# Substitutions in a minibinder against acyl-CoA thioesterase

The starting design is an 80-residue minibinder that lays its first and sixth strands against an N-terminal strand of its target, acyl-CoA thioesterase, and reaches a neighbouring helix. All structures and binding outcomes here are computed predictions, with no assay behind them.

Target sequence: MKNFSCVFRIGFQDTDSTGRVYFPNYVRWFDMALIEFLRQNNIVFDQVGRLFMDGKTSNNSFVIGEYGCRIEKPSRYDELVEAFVESAEIRNKSVKVMFRLENTEHEVLAKGFITYVYIDTEQGRAEELPEIFRKIFKTLNNSSPKT

Starting binder: GAYVVHVQLFDADNNLVDSVLVDTDDPDEVTVDKTPYGDTVTARRTDPPGDLNGSWYELELLDEPPNITRVQGQAMPKER

A model of the two together, with the target as the first chain:
Amino acid sequence: MKNFSCVFRIGFQDTDSTGRVYFPNYVRWFDMALIEFLRQNNIVFDQVGRLFMDGKTSNNSFVIGEYGCRIEKPSRYDELVEAFVESAEIRNKSVKVMFRLENTEHEVLAKGFITYVYIDTEQGRAEELPEIFRKIFKTLNNSSPKT
Amino acid sequence: GAYVVHVQLFDADNNLVDSVLVDTDDPDEVTVDKTPYGDTVTARRTDPPGDLNGSWYELELLDEPPNITRVQGQAMPKER
């Protein structure tokens, strides 16, 4: 089974004065890939950042609790990169998602993670991750050792 | 080819069955050989392409592979 991914073309807005990818864009691309993964599972954010799922807007959202990135190889303007959503560590009120970025030659350019915390938007408090998300994030993991 | 098309194939339960980069001269009709089920899948964009900048679009299946119900793509030029 293949990992979910999105492909991006590096634009000038993604580079720094050295012509290489400006470091925050790795995490931005990982986040965008996760957002597209959620969309493919019929989960989207509304215009105020609340989760829309099962045909209605909830009072909940995800906020980022932590992130990290290791850059393995540089990339430059006009190159294509593929951001993979590799796996998820599902916790009680949060999920840590692991990512990689590859070029079109399938060389690893970067590896990273983002921890998403499920919150009530009115109180700003973490809440237990609903079963719908547990099921969706489990699809990122190989639940069968031999698949 | 002049284009790269990132093609994603989904089953009826919305599971991602395959995700491939297709090197092609025709970004509007793609073929995925040797899916994990051993099938060949051919799909076509039904609207004229407006953007070849990596925007997502749906493709119409031209055959009826037994395990694939939905195909999405991103198309972009391969040029440097």
């Amino acid at each position: 089974m293949k990992n979910f991914s999105c492909v991006f073309r590096i634009g000038f807005q993604d580079t720094d004065s050295t012509g290489r990818v400006y470091f925050p864009n790795y995490v931005r691309w990982f986040d965008m890939a996760l957002i597209e993964f959620l969309r493919q599972n019929n989960i989207v954010f509304d215009q105020v950042g609340r989760l829309f799922m099962d045909g209605k807007t909830s009072n909940n959202s995800f906020v980022i609790g932590e992130y990290g990135c290791r850059i393995e190889k540089p990339s430059r303007y006009d190159e294509l990169v593929e951001a993979f959503v590799e796996s998820a560590e599902i916790r009680n009120k949060s999920v840590k998602v692991m990512f990689r970025l590859e070029n079109t030659e399938h060389e690893v350019l970067a590896k990273g993670f983002i921890t998403y915390v499920y919150i009530d938007t009115e109180q700003g408090r973490a809440e237990e991750l609903p079963e719908i998300f547990r099921k969706i994030f489990k699809t990122l993991n190989n639940s069968s050792p031999k698949t | 080819g002049a284009y790269v098309v990132h093609v994603q194939l989904f089953d009826a339960d919305n599971n991602l069955v395959d995700s491939v980069l297709v090197d092609t001269d025709d970004p509007d009709e793609v073929t995925v050989d040797k899916t994990p089920y051993g099938d060949t899948v051919t799909a076509r964009r039904t609207d004229p392409p407006g953007d070849l900048n990596g925007s997502w679009y749906e493709l119409e299946l031209l055959d009826e592979p037994p395990n694939i119900t939905r195909v999405q793509g991103q198309a972009m030029p391969k040029e440097r």

Binder H6, Q8, Q74 and P77 hydrogen-bond along the target strand at S5, V7 and R9. Binder W56 meets the target helix at E36, while binder F10, N14, R70 and Q72 gather around target Q40. Each variant modifies the incumbent, the best design so far, and is compared with it.

## R70N + Q74F

Binder R70 hydrogen-bonds to target Q40, while Q74 rests on target V7 and bonds to its backbone. The variant ranks worse, with no reliable pose. Phenylalanine cannot supply that bond and asparagine may be too short, so either could be responsible.

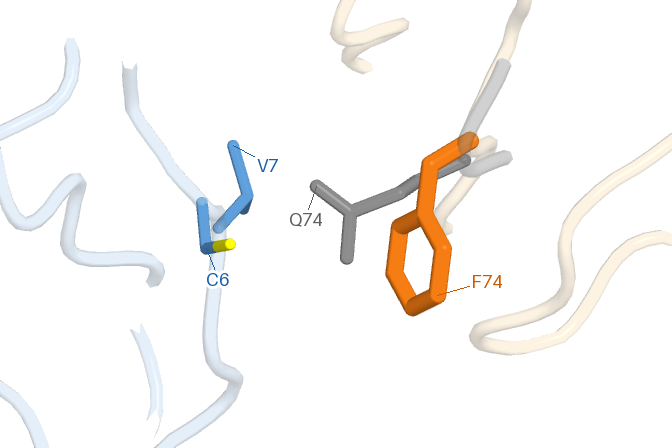
Q74F is shown near target C6 and V7, with the old side chain gray, the new one orange and target residues blue. In every panel, a dashed line is a polar contact in that particular model; the description keeps to bonds found in a majority of the models.

## F10L + L16K

Binder F10 lies against target Q40, and L16 against target N3 and F4. The pair is predicted to impair binding. Placement becomes uncertain, perhaps because both substitutions reduce nonpolar packing.

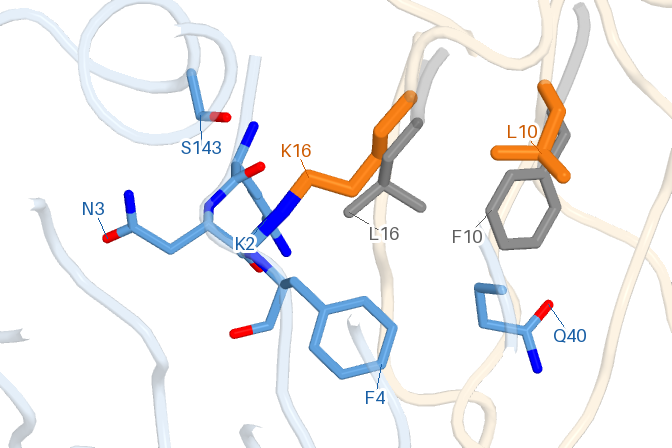
F10L + L16K appears with target N3, F4 and Q40.

## L16Q + E79R

Binder L16 covers target N3 and F4, whereas E79 only grazes target R9. This variant comes out behind in the prediction and has no dependable pose. Added polarity beside F4 or repulsion from R9 could contribute.

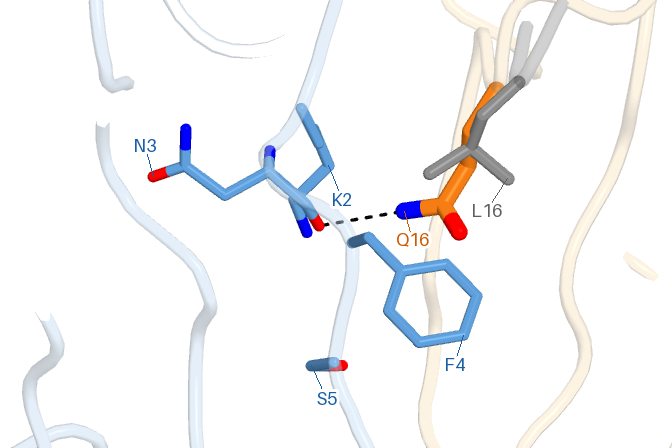
L16Q is drawn beside target N3 and F4.

## S19A + Q74M

Binder S19 brushes target K2, N3, S5 and E82, and Q74 bonds to the target V7 backbone. The changes are predicted to be harmful, leaving the pose unresolved. Losing two hydrogen-bonding side chains is a plausible cause.

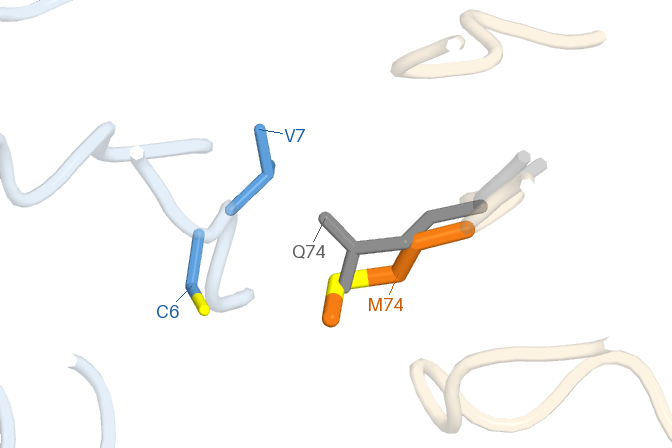
Q74M appears beside target C6 and V7.

## Q72M + M76F

Binder Q72 hydrogen-bonds to target Q40, and M76 sits on target V7 and L80. The variant ranks far better and becomes the incumbent. F76 keeps both contacts and adds target R9, while M72 only skims target Q40 and binder R70 loses its bond there. An aromatic ring may cover the nonpolar patch more fully, although the pair's effects are not separated.

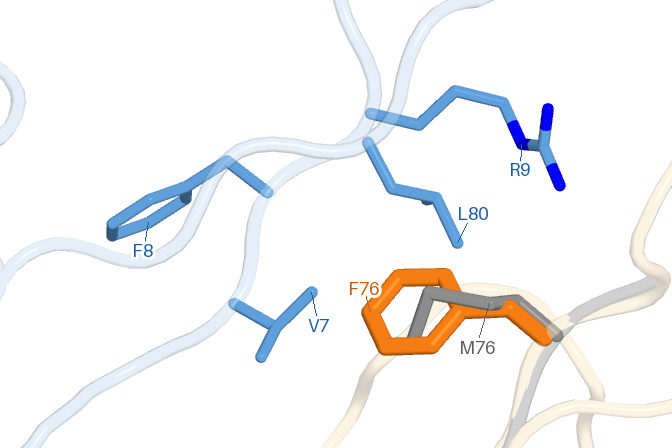
M76F is shown with target V7, R9 and L80.

## H6N

Binder H6 hydrogen-bonds to target S5 and touches both S5 and V7. Asparagine is predicted to improve binding and is carried forward. N6 retains the S5 bond and V7 contact, and also bonds to the S5 backbone. Binder Q8 gains a bond to target S5 and F10 reaches target F4, though N14 loses its bond to target Q40 and F76 leaves target R9. The compact amide probably fits the target strand more closely.

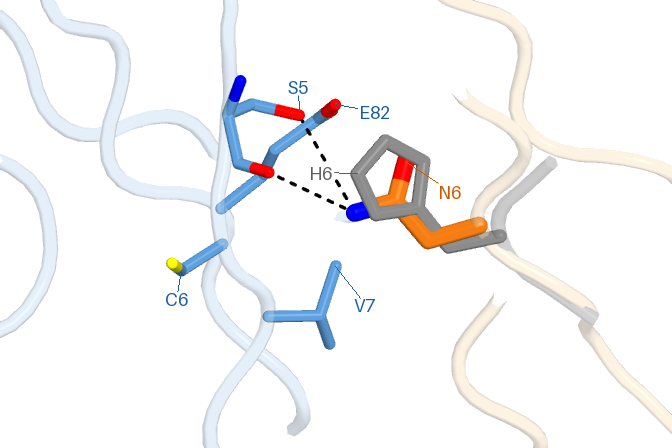
H6N is drawn with target S5, C6 and V7.

## N6H + L16F

Binder N6 bonds to target S5, and L16 leans on target N3 and F4. The prediction puts this variant far behind. F16 keeps leucine's partners, but H6 lacks the S5 backbone bond, and binder D18 loses its salt bridge to target K2. Restoring histidine likely explains part of the drop, and the bulkier F16 may add to it.

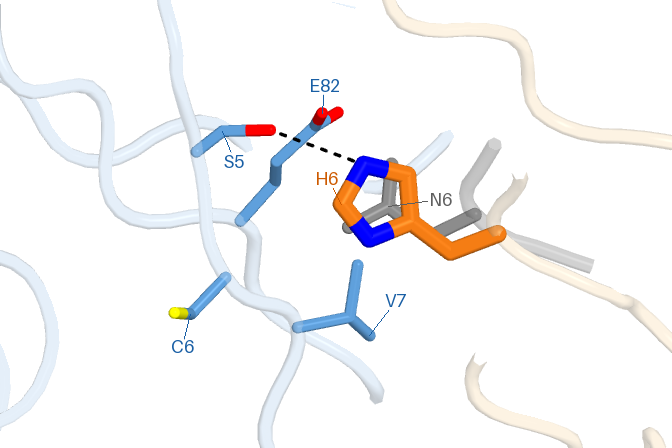
N6H appears with target S5, C6 and V7.

## L21N + K78E

On the binder's second strand, L21 contacts target E82 and T104, while loop residue K78 scarcely meets target R9. The pair ranks far worse, without a credible pose. Asparagine may sacrifice useful packing, but the charge reversal could also matter.

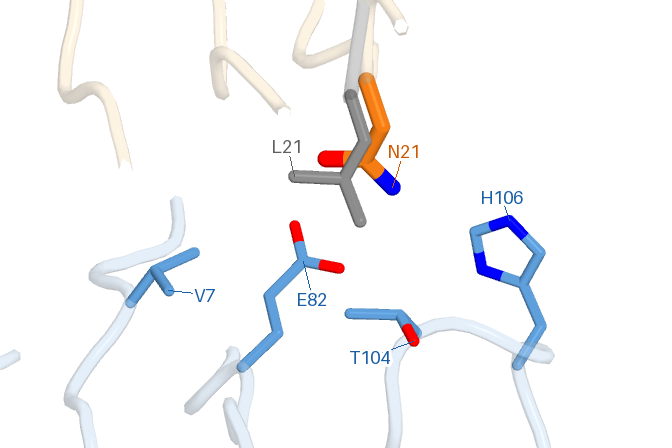
L21N is overlaid on the earlier design's pose near target E82 and T104.

## D18Y + Q74I

Binder D18 forms a salt bridge with target K2, and Q74 bonds to the target V7 backbone. These substitutions are predicted to be very harmful. No clear pose emerges, possibly because neither new side chain can reproduce those interactions.

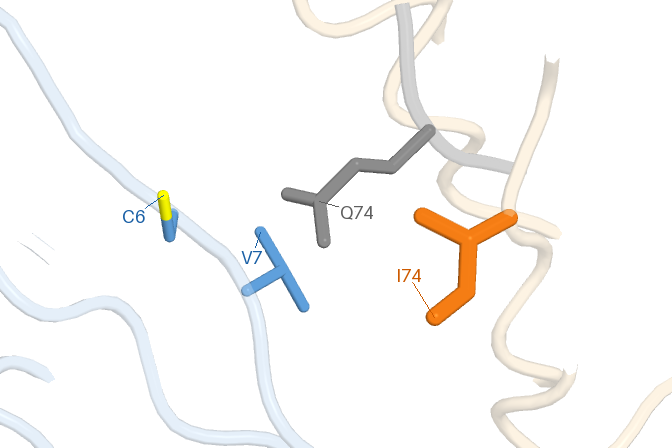
Q74I is drawn near target C6 and V7.

## N6K + D18K

Binder N6 bonds to target S5, while D18 pairs with target K2. Predicted binding falls sharply, and the binder cannot be placed reliably. K18 may repel target K2, and K6 may be too long for its site.

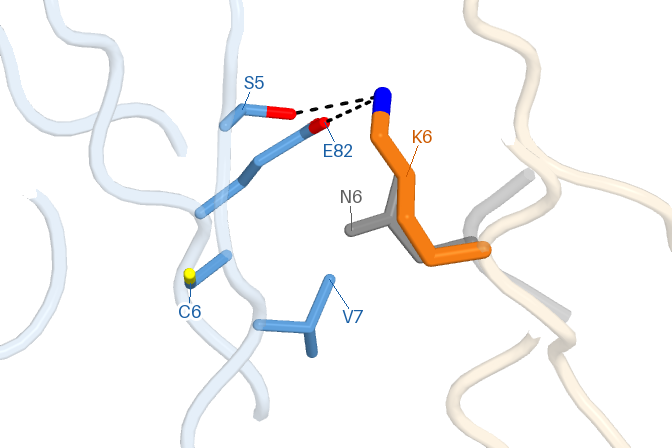
N6K is shown near target S5, V7 and E82.

## N6T

Binder N6 engages both the side chain and backbone of target S5. Threonine ranks far worse and leaves the pose in doubt. Being small and polar is apparently insufficient: this branched side chain probably cannot match the amide's bonding geometry.

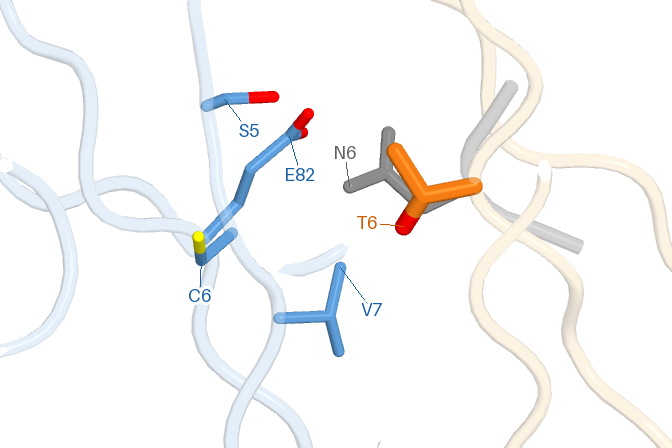
N6T appears beside target S5 and V7.

## W56M

From a binder loop, W56 spans target F4, C6 and E36. Methionine is predicted to impair binding greatly. It retains only E36, and binder D18 and S19 lose their links to target K2 and N3. The broad indole ring seems necessary to reach strand and helix together.

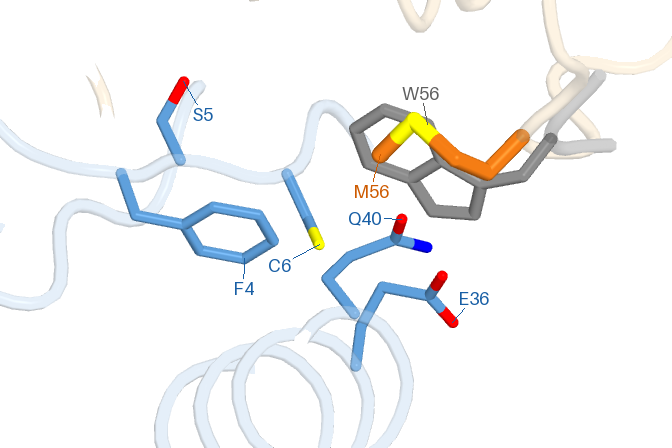
W56M is shown with target F4, C6 and E36.

## W56I + Q74R

Binder W56 bridges target F4, C6 and E36, and Q74 holds target V7. The variant comes out far behind in the prediction, with no settled pose. Isoleucine may cover too little surface, while arginine may overshoot the V7 backbone.

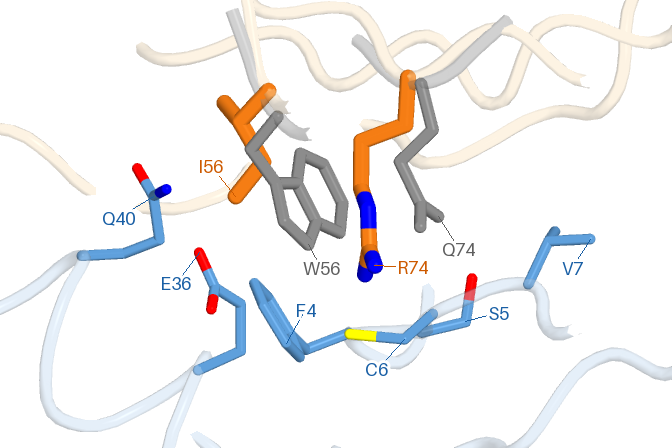
W56I + Q74R is drawn with target F4, C6, V7 and E36.

## L16Q + W56Q

Binder L16 and W56 both lie against target F4. The double glutamine variant ranks far worse. Q16 keeps its packing and adds hydrogen bonds to target K2, N3 and S5, but Q56 makes only glancing contacts and binder N6 loses its S5 bonds. The new bonds apparently cannot offset those losses.

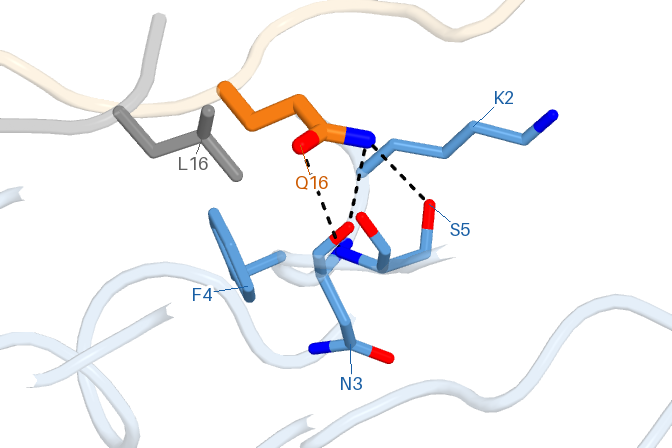
L16Q appears with target K2, N3, F4 and S5.

## L16P + P77V

Binder L16 touches target N3 and F4, and the P77 backbone bonds to target R9. The pair is predicted to be strongly harmful, and placement is unreliable. Adding one proline and removing another may alter the backbone at either site.

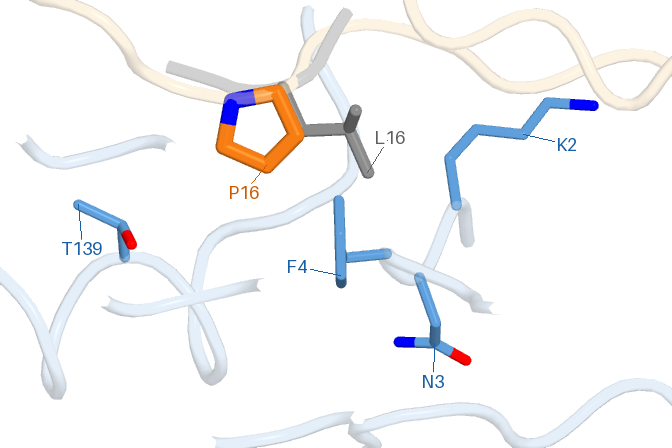
L16P is overlaid on the earlier design's pose beside target N3 and F4.

## F76L

Binder F76 covers target V7 and L80. Leucine lands far behind in the prediction. It touches the same residues, yet binder Q8 and S19 lose bonds to target S5. Local contacts do not explain the drop, though the ring may help seat the whole sheet.

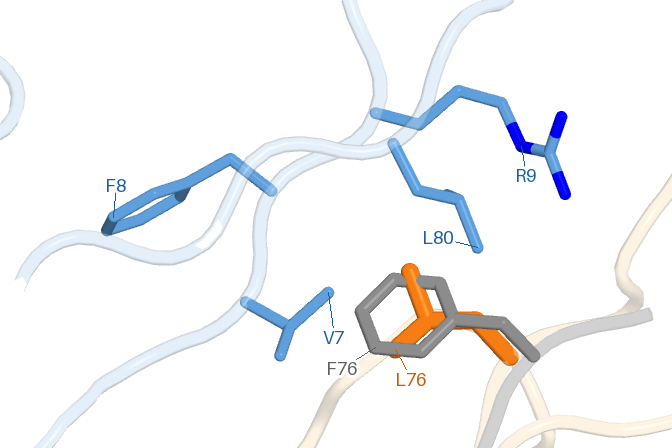
F76L is drawn beside target V7 and L80.

## N6K + Q74I

Binder N6 and Q74 bond to the target backbone at S5 and V7, respectively. This variant ranks far worse and yields no trustworthy pose. Removing both amides probably loosens the hold on that strand.

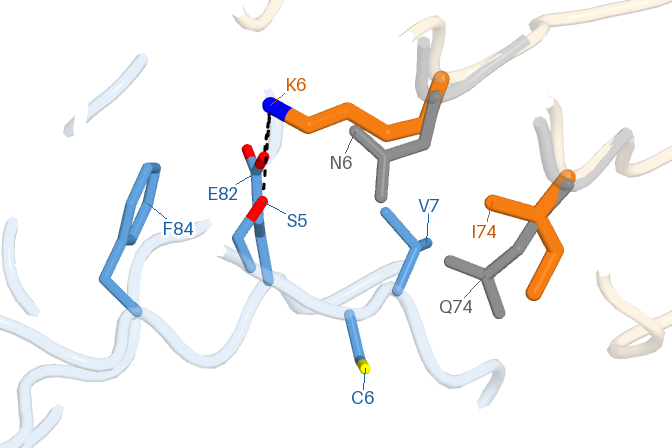
N6K + Q74I is shown with target S5, C6 and V7.

## S19R

Binder S19 now hydrogen-bonds to target S5 and the target N3 backbone. Arginine is predicted to impair binding severely. It instead forms a salt bridge with target E82 and touches target F84, while binder L21 leaves target T104. Serine's close bonds seem worth more than the new charge pair.

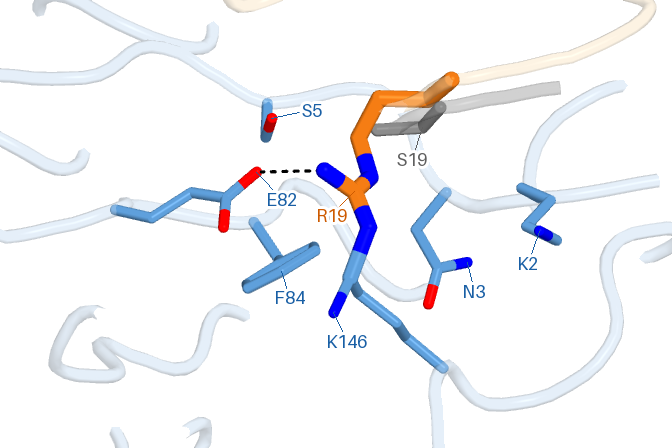
S19R appears with target N3, S5, E82 and F84.

## The resulting design and what the target favors

The best design overall carries H6N + Q72M + M76F. It ranks far better than the start, with a confidently predicted interface.

Final binder: GAYVVNVQLFDADNNLVDSVLVDTDDPDEVTVDKTPYGDTVTARRTDPPGDLNGSWYELELLDEPPNITRVMGQAFPKER

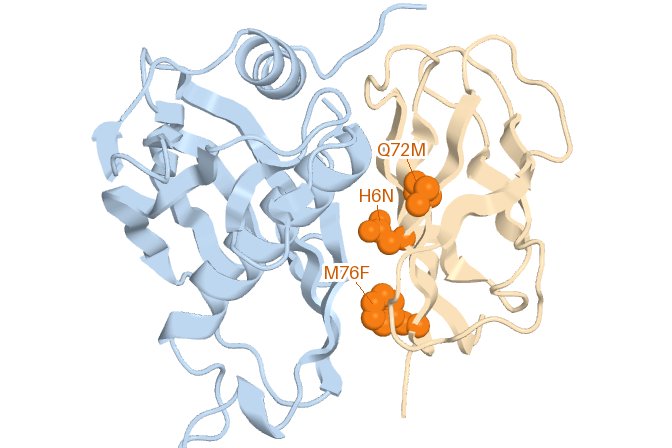
The final complex shows the target in pale blue, the binder in pale orange and the H6N + Q72M + M76F side chains as orange spheres.

The predictions favor a binder that hydrogen-bonds to the backbone of the target's N-terminal segment. Amides at binder N6, Q8 and Q74 serve target S5 and V7, and the small binder S19 reaches target N3. Around these bonds, the predictions favor broad aromatics: binder W56 across target F4, C6 and E36, and binder F76 over target V7 and L80.

Single substitutions give the clearest support for binder N6, S19, W56 and F76. The case for nonpolar L16, L21 and M72, acidic D18 and the Q74 amide rests on paired changes and is less certain. The predictions argue against shrinking the aromatics, replacing the backbone-binding amides or putting a long, charged side chain at binder position 19, even when new contacts appear.